The target is a YolD-like family protein from Staphylococcus.

Target sequence: MQHYPNNSKRFNQYIIDQNKITRPVLSDDQLAELNIRLHEALQYAQPVEVKFYNNGFVDSVRLTIYRIDAINYEIDGYVYNQQQRQKISIFDILDIVLLP

Starting nanobody, numbered sequentially along the chain: EVQLVESGGGLVQPGGSLRLSCTTSTSTSTPFEMGWYRQAPGKQRELVASILFLGVAKYADSMKGRFTISRDNARNTVFLEMNNLTTEDTAVYYCNAKIMSRGGGTEDYWGQGTQVTVSS

In silico complex, binder last:
């Protein structure tokens, strides 16, 4: 698909870019749930959808997590069906959903 | 083999403070939860405080406000800062680490314990 930076919403994309959000604050319950989901995903090598804060926006990616880097506070994952790796700061993670 | 090494116990006067530490001496996995339990003579072992990898802490109600748990994930070390100690805090304090095992389940590892004695 030919891609203008704002595509079908181009005239509004500039305005959307001006409306970046701050990093969401997670509750203690949300953090505990993320903690469990993260370790389960690693333990079972189970694919996940990771929702994360990225420079003012919420993005998502499907990964298989193969490492938790406790020195750099990152997860290392292999992007589902795309043969590339991606690192996400643990502090940017907003949600993890285990995929079947 | 995963071994937990505790330190920082000892004798302290009422109203005093102690800081316990516990380091996993060997580990191939980061514990998803570490914590402190205590056992006084004739009593059951009870939770004092625990902390998740992501830093969410849980305290037994009677310790809240006096004790602070913290964690250094890079060194697999957990700390317990104990303030305003009373004789009722006298016990053996045990470090605990919970690690997810491959194939499911959680493995608990325990330290040998460190004695805390609060006495005049």
């Amino acid at each position: 698909m030919q891609h203008y930076p704002n595509n079908s919403k181009r005239f509004n994309q500039y305005i959307i870019d001006q409306n970046k959000i701050t990093r969401p604050v997670l509750s203690d319950d949300q953090l505990a749930e993320l903690n469990i989901r993260l370790h389960e995903a690693l333990q079972y090598a189970q694919p996940v959808e990771v929702k994360f804060y990225n420079n003012g926006f919420v993005d998502s990616v499907r990964l298989t997590i193969y490492r938790i880097d406790a020195i750099n506070y990152e997860i290392d994952g292999y992007v589902y069906n795309q043969q590339q790796r991606q690192k996400i700061s643990i502090f940017d993670i907003l949600d993890i959903v285990l995929l079947p | 083999e995963v071994q937990l090494v505790e330190s920082g116990g000892g004798l302290v006067q009422p109203g005093g403070s102690l800081r316990l530490s516990c380091t996993t001496s060997t580990s191939t996995s980061t514990p998803f939860e570490m914590g402190w339990y205590r056992q006084a003579p004739g009593k059951q072992r009870e939770l004092v405080a625990s902390i998740l990898f992501l830093g969410v802490a849980k305290y037994a109600d009677s310790m809240k406000g006096r004790f602070t748990i913290s964690r250094d994930n890079a060194r697999n070390t957990v700390f317990l800062e104990m303030n305003n100690l009373t004789t009722e805090d006298t016990a053996v304090y045990y470090c605990n680490a919970k690690i997810m095992s491959r194939g499911g389940g959680t493995e608990d590892y325990w330290g040998q314990g460190t004695q805390v004695t609060v006495s005049s």

However plausible they appear, the structures and binding effects described here are computed predictions, not measurements.

## Round 1: L54S/G103P

According to the model, L54S/G103P probably impairs recognition of the target. In the starting design, Leu54 of CDR2 lies against target Asn35 and hydrogen-bonds to it through the backbone, while Gly103 of CDR3 only grazes target Tyr44. The variant has no reliable pose. Lost nonpolar bulk at 54 and a stiffer CDR3 are both possible causes, and the starting design remains the current lead.

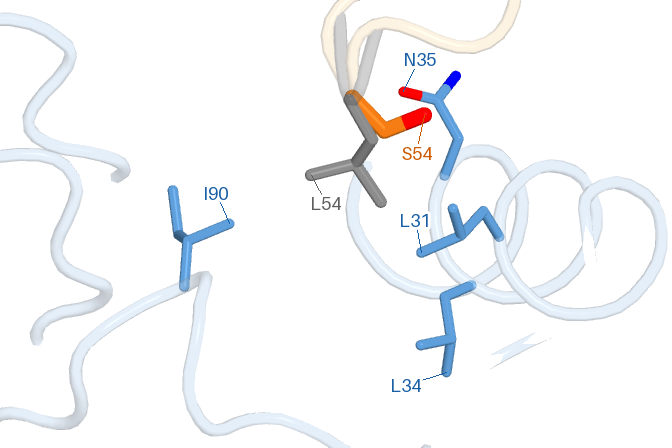
L54S overlaid on the earlier pose, with the old side chain in gray, the new one in orange, and target Leu31, Leu34, Asn35 and Ile90 in blue. Dashes in these pictures mark polar contacts in a single prediction; the discussion ignores those that don't recur across predictions.

## Round 2: L54N/G105L

Relative to the current lead, L54N/G105L weakens the predicted association. Binder Gly105 had only marginal contact with target Tyr44, and neither new residue can be placed with confidence. Both small polar replacements of Leu54 accompany a loss, which suggests a need for hydrophobic packing there, although neither is tested alone.

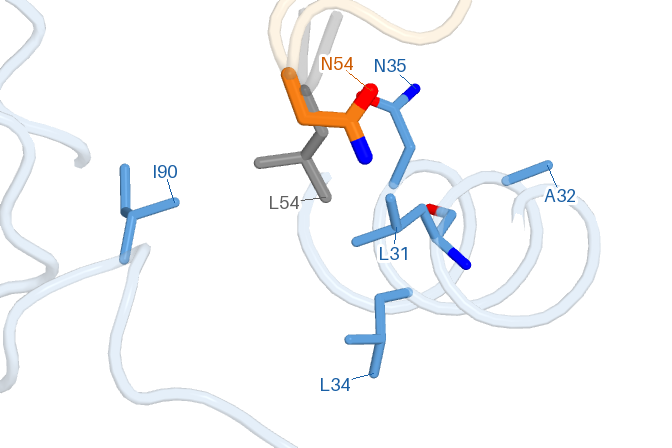
L54N overlaid on the earlier pose, with target Leu31, Ala32, Leu34, Asn35 and Ile90.

## Round 3: L52G/G104N

Predicted affinity after L52G/G104N turns out about the same. Binder Leu52 rested on target Ala32, whereas glycine merely brushes Asn35. Binder Asn104 trades the backbone hydrogen bond to target Tyr44 for a faint contact with Gln43. The pose shifts and binder Met100 reaches target His39, which may offset these losses. The edits are not carried forward.

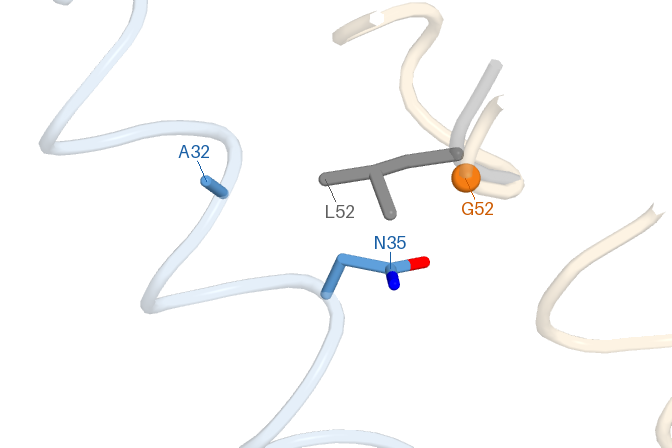
L52G, with target Ala32 and Asn35.

## Round 4: F53I

The model indicates that F53I probably impairs recognition. Binder Phe53 lay against target Ile68 and made a backbone hydrogen bond to Asn35. Isoleucine is also hydrophobic, but it is shorter and branches close to the backbone, so it may fit less well with the loop's present neighbors. No dependable pose is available to confirm this, and the lead is retained.

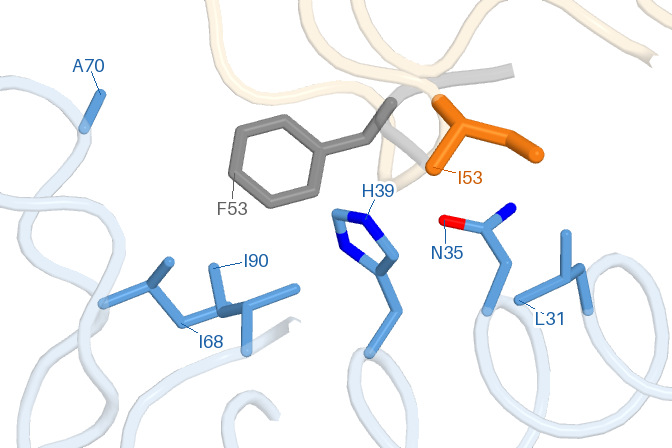
F53I, with target Leu31, Asn35, His39, Ile68, Ala70 and Ile90.

## Round 5: V56T

Compared with the current lead, V56T is expected to weaken the association. Binder Val56 sat against target Asp28 and Leu31, but the variant's placement is uncertain. Threonine nearly preserves valine's shape while exchanging a methyl for a hydroxyl, so the site seems to prefer a nonpolar surface, plausibly because of Leu31. Valine stays.

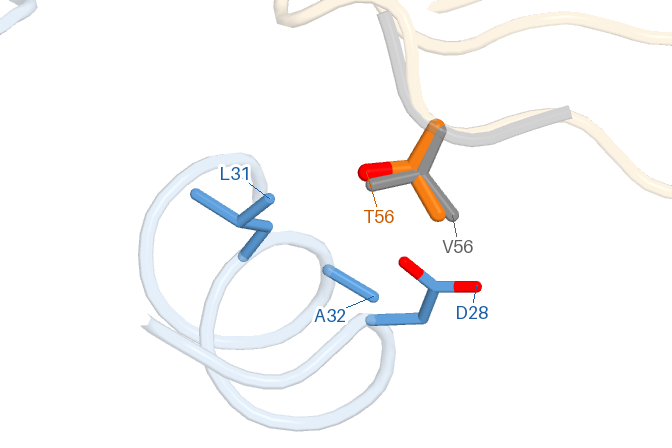
V56T overlaid on the earlier pose, with target Asp28, Leu31 and Ala32.

## Round 6: F53L/M100Y

Computed affinity following F53L/M100Y is lower. The pair removes the binder ring that met target Ile68 and replaces the flexible Met100, which lay along target Glu40 and Gln43, with a bulky aromatic residue. The model settles on no clear arrangement, so the loss cannot be assigned to either edit, and both are dropped.

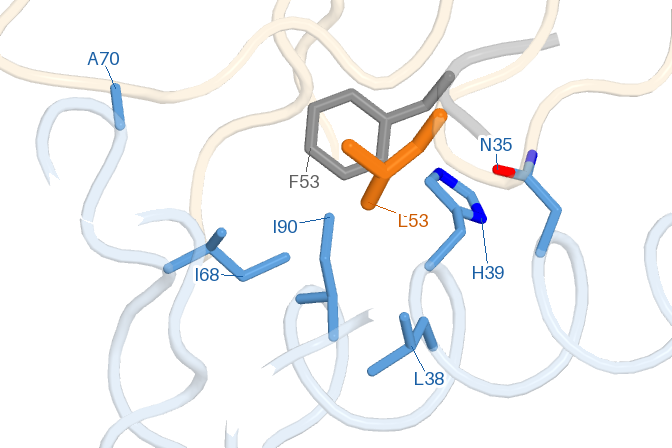
F53L, with target Asn35, Leu38, His39, Ile68, Ala70 and Ile90.

## Round 7: F53I/G104R

Per the model, F53I/G104R probably leaves recognition intact. In the lead, binder Phe53 and Gly104 make backbone hydrogen bonds to target Asn35 and Tyr44, respectively. Because F53I alone was unfavorable, Arg104 appears to compensate, but the pose is too uncertain to show how. The current lead is unchanged.

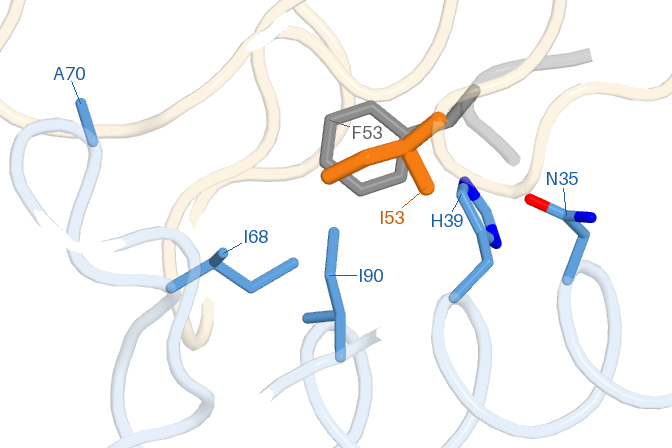
F53I, with target Asn35, His39, Ile68, Ala70 and Ile90.

## Round 8: L52N/M100I

Relative to the current lead, L52N/M100I greatly strengthens the predicted association. The pose shifts, and binder Asn52 lies against target Asn35, where leucine had met Ala32. Binder Ile100 keeps methionine's contacts with target Glu40 and Gln43 and adds His39 and Tyr44. A compact, branched side chain may fit this helical surface more closely, and a small amide may suit the polar Asn35. Their contributions cannot be separated, and both edits enter the new lead.

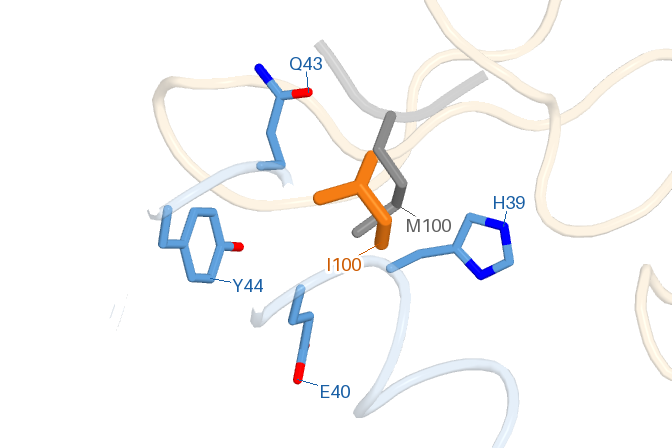
M100I, with target His39, Glu40, Gln43 and Tyr44.

## Round 9: S29A/L54Y

Modelled affinity after S29A/L54Y turns out higher. Binder residue 29, in CDR1, only skims target Gln43 before and after. Binder Tyr54 retains leucine's contacts with target Leu31, Leu34 and Asn35, extends to Ile90 and Phe91, and hydrogen-bonds to the Ile90 backbone. Binder Phe53 also gains contact with target Ile90, and framework Asn73 with target Tyr73.

Tyrosine can cover a hydrophobic patch with its ring while offering a hydroxyl to the backbone beyond. This makes it the likelier contributor, although it is not tested alone. Both edits are carried forward.

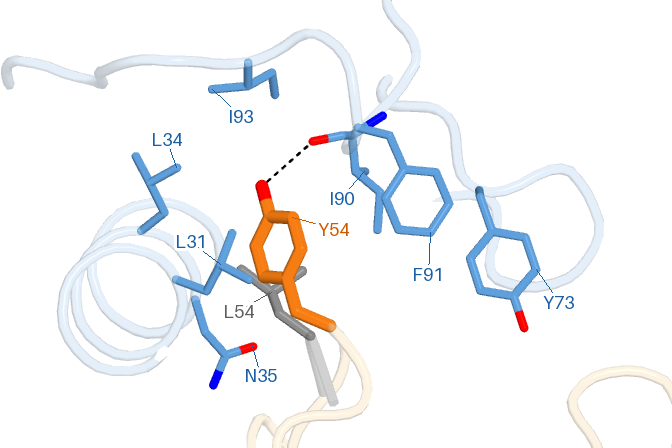
L54Y, with target Leu31, Leu34, Asn35, Tyr73, Ile90, Phe91 and Ile93.

## Round 10: F53Y

The model suggests that F53Y severely impairs recognition. Binder Phe53 was surrounded by target His39, Ile68, Ala70 and Ile90, with a backbone hydrogen bond to Asn35. With tyrosine the pose shifts, and of these contacts only Ile90 survives. The added hydroxyl probably finds neither room nor a partner in this largely nonpolar site. The edit is discarded.

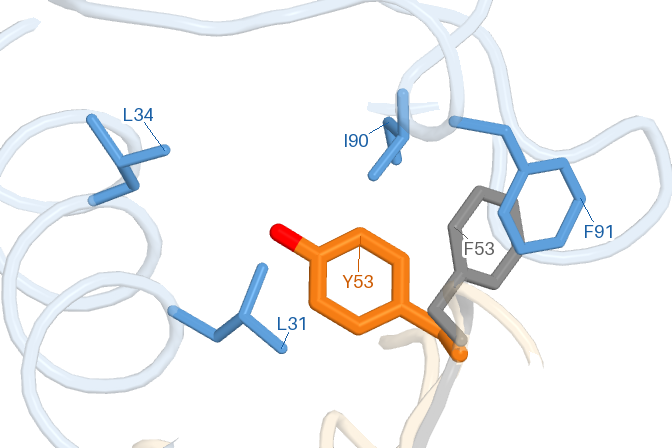
F53Y, with the earlier binder overlaid on the new pose beside target Leu31, Leu34, Ile90 and Phe91.

## Round 11: F53I

Against the current lead, F53I strengthens the computed association. Binder Ile53 keeps contact with target His39, Ala70 and Ile90 but gives up Ile68 and the hydrogen bond to Asn35. Elsewhere, binder Pro31 gains a backbone hydrogen bond to target His39 and binder Tyr54 reaches target Leu38, while binder Asn73 leaves target Tyr73.

The same edit was unfavorable in round 4, so its effect depends on the background. With Asn52 and Tyr54 on either side and the pose altered, a smaller residue may let neighboring parts of the binder settle closer. Ile53 joins the lead.

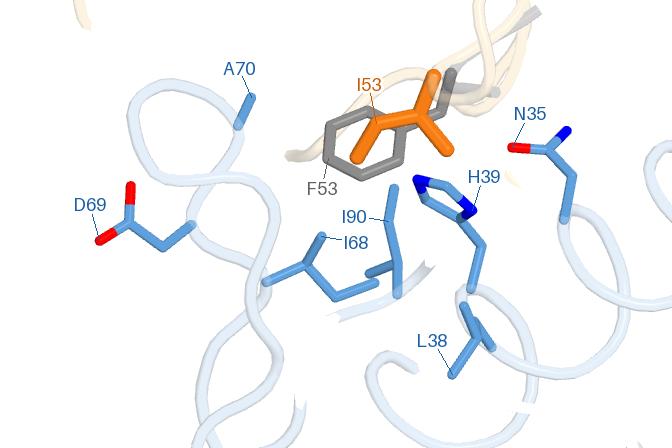
F53I, with target Asn35, Leu38, His39, Ile68, Ala70 and Ile90.

## Round 12: V56E/S101L

Predicted affinity following V56E/S101L is far lower. Binder Val56 lay against target Asp28 and Leu31, and binder Ser101 made a backbone hydrogen bond to target Tyr44. No trustworthy pose emerges for the variant. Glutamate would bring a negative charge near Asp28, at a position where even threonine was unfavorable, although the bulk of Leu101 may also matter. Neither edit is kept.

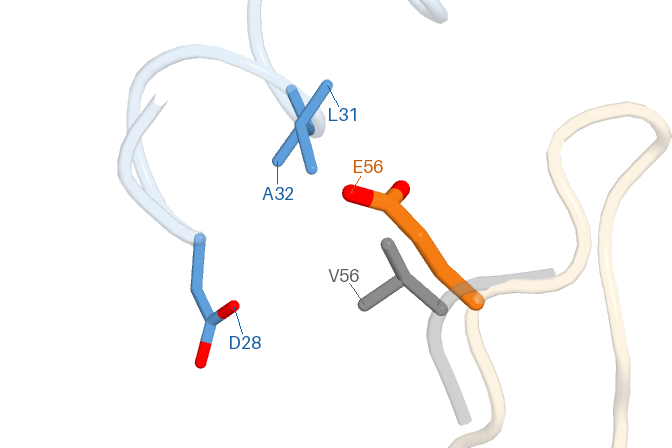
V56E, with target Asp28, Leu31 and Ala32.

## Round 13: N52P/I53P

According to the model, N52P/I53P probably impairs recognition sharply. Binder Asn52 contacted target Asn35, and binder Ile53 contacted target His39, Ala70 and Ile90, whereas the prolines cannot be reliably positioned. Consecutive prolines restrict the backbone and remove its amide hydrogens, so they may well distort CDR2. The lead stands.

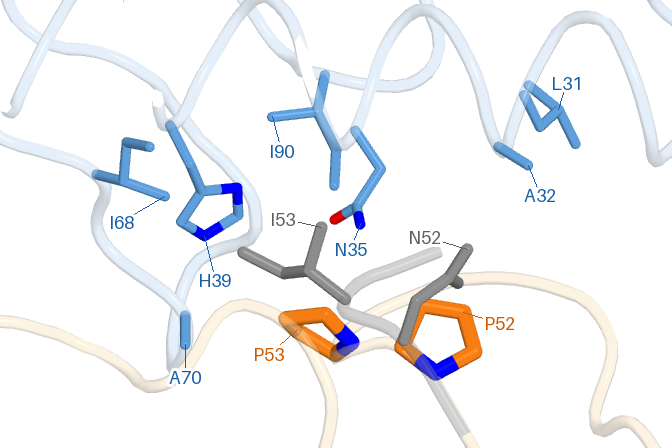
N52P/I53P overlaid on the earlier pose, with target residues including Asn35, His39, Ala70 and Ile90.

## Round 14: T30K/R102V

Relative to the current lead, T30K/R102V weakens the modelled association. Binder Thr30 fitted against target His39 and Leu42, which lysine scarcely touches, and the hydrogen bond from the binder's Pro31 backbone to His39 disappears. Binder residue 102 stays at the fringe of target Gln43 and Tyr44. The contacts thus point to the long, charged lysine, without excluding a role for valine. Both edits are dropped.

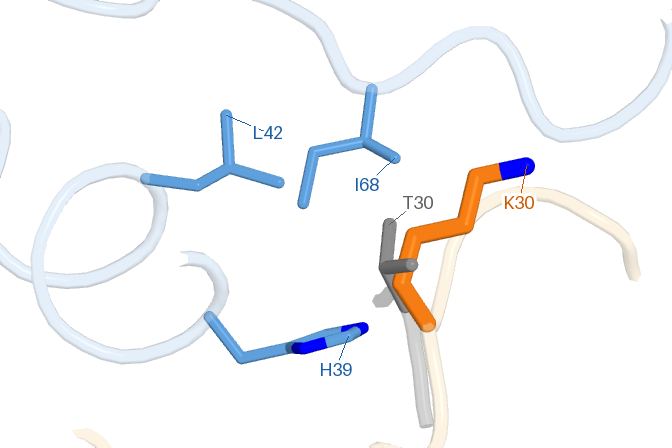
T30K, with target His39, Leu42 and Ile68.

## Round 15: N52E

Expected affinity after N52E turns out much lower. Binder Glu52 still lies against target Asn35. Binder Ile53 loses contact with target His39, while binder Asn73 gains a hydrogen bond to target Tyr73. These modest changes do not explain so large a loss, though the cost of partly burying a charge might. Asn52 is retained.

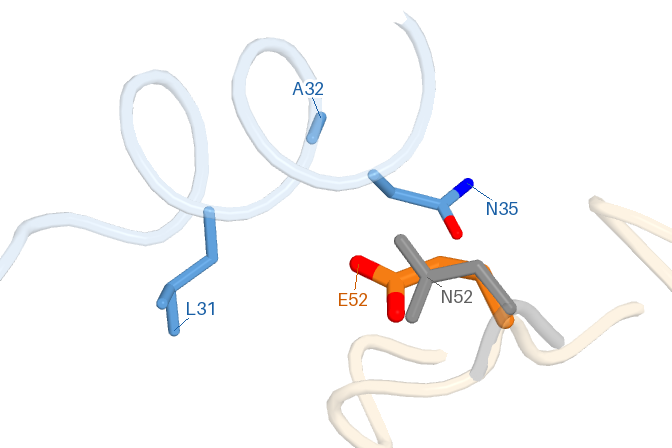
N52E, with target Leu31, Ala32 and Asn35.

## Round 16: F32M

Per the model, F32M probably causes a large loss of recognition. Binder Phe32 rested on target Ile36 and His39 and made a backbone hydrogen bond to Asn35. Methionine instead meets target Leu38 and Ile68 in a shifted pose, and binder Thr30, Pro31 and Ile53 all lose their hold on His39. New contacts from binder Asn73, Ile100 and Arg102 to target Tyr73, Leu42 and Ala45, respectively, do not compensate. The ring appears to keep the binder aligned on this helix, and the edit is rejected.

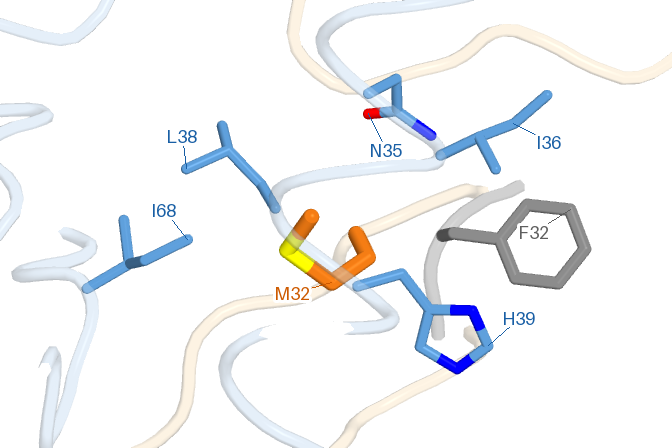
F32M, with target Asn35, Ile36, Leu38, His39 and Ile68.

## The resulting design and the target's preferences

The best design overall is the lead from round 11, which carries S29A/L52N/F53I/L54Y/M100I. It is predicted to bind far better than the starting nanobody, and its interface is modelled with confidence.

Final sequence: EVQLVESGGGLVQPGGSLRLSCTTSTSTATPFEMGWYRQAPGKQRELVASINIYGVAKYADSMKGRFTISRDNARNTVFLEMNNLTTEDTAVYYCNAKIISRGGGTEDYWGQGTQVTVSS

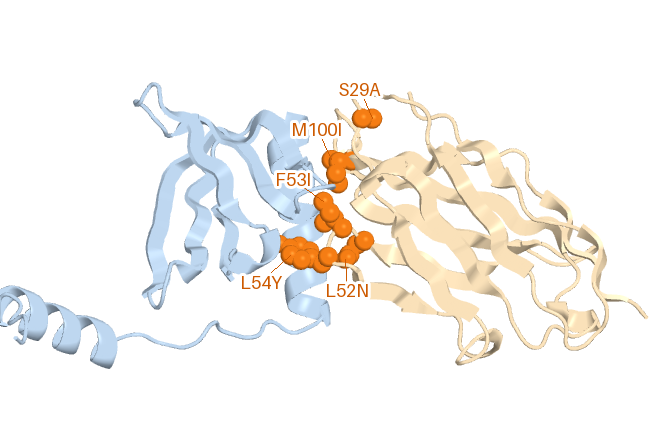
The final complex, with the target in pale blue, the binder in pale orange, and side chains that differ from the start as orange spheres.

The predictions favor a binder that covers the target's helical surface from Asp28 to Tyr44, centered on Asn35 and His39, and reaches the neighboring Ala70, Ile90 and Phe91. In CDR2, they favor neutral asparagine at 52 and a hydrophobic residue at 53, where isoleucine surpasses phenylalanine only in the edited background. Tyrosine at 54 combines broad hydrophobic packing with a hydrogen bond to the target backbone, and nonpolar valine at 56 suits target Leu31.

In CDR1, the preferred arrangement gathers a compact Thr30, the Pro31 backbone and an aromatic Phe32 around target His39. In CDR3, branched Ile100 spans target His39, Glu40, Gln43 and Tyr44, while binder Ser101 and Gly104 make backbone hydrogen bonds to Tyr44. Framework Asn73 adds contacts with target Ala70 and Ile71. Asn52, Tyr54 and Ile100 each arrived with another edit, so their individual benefits remain inferences.

The predictions most clearly disfavor methionine at binder position 32, glutamate at 52, tyrosine at 53 and, less severely, threonine at 56. Paired edits also argue against prolines at 52 and 53, small polar residues at 54, a negative charge at 56 and lysine at 30. These preferences can depend on the surrounding residues, so an unfavorable edit may merit another test once its neighbors or the pose have changed.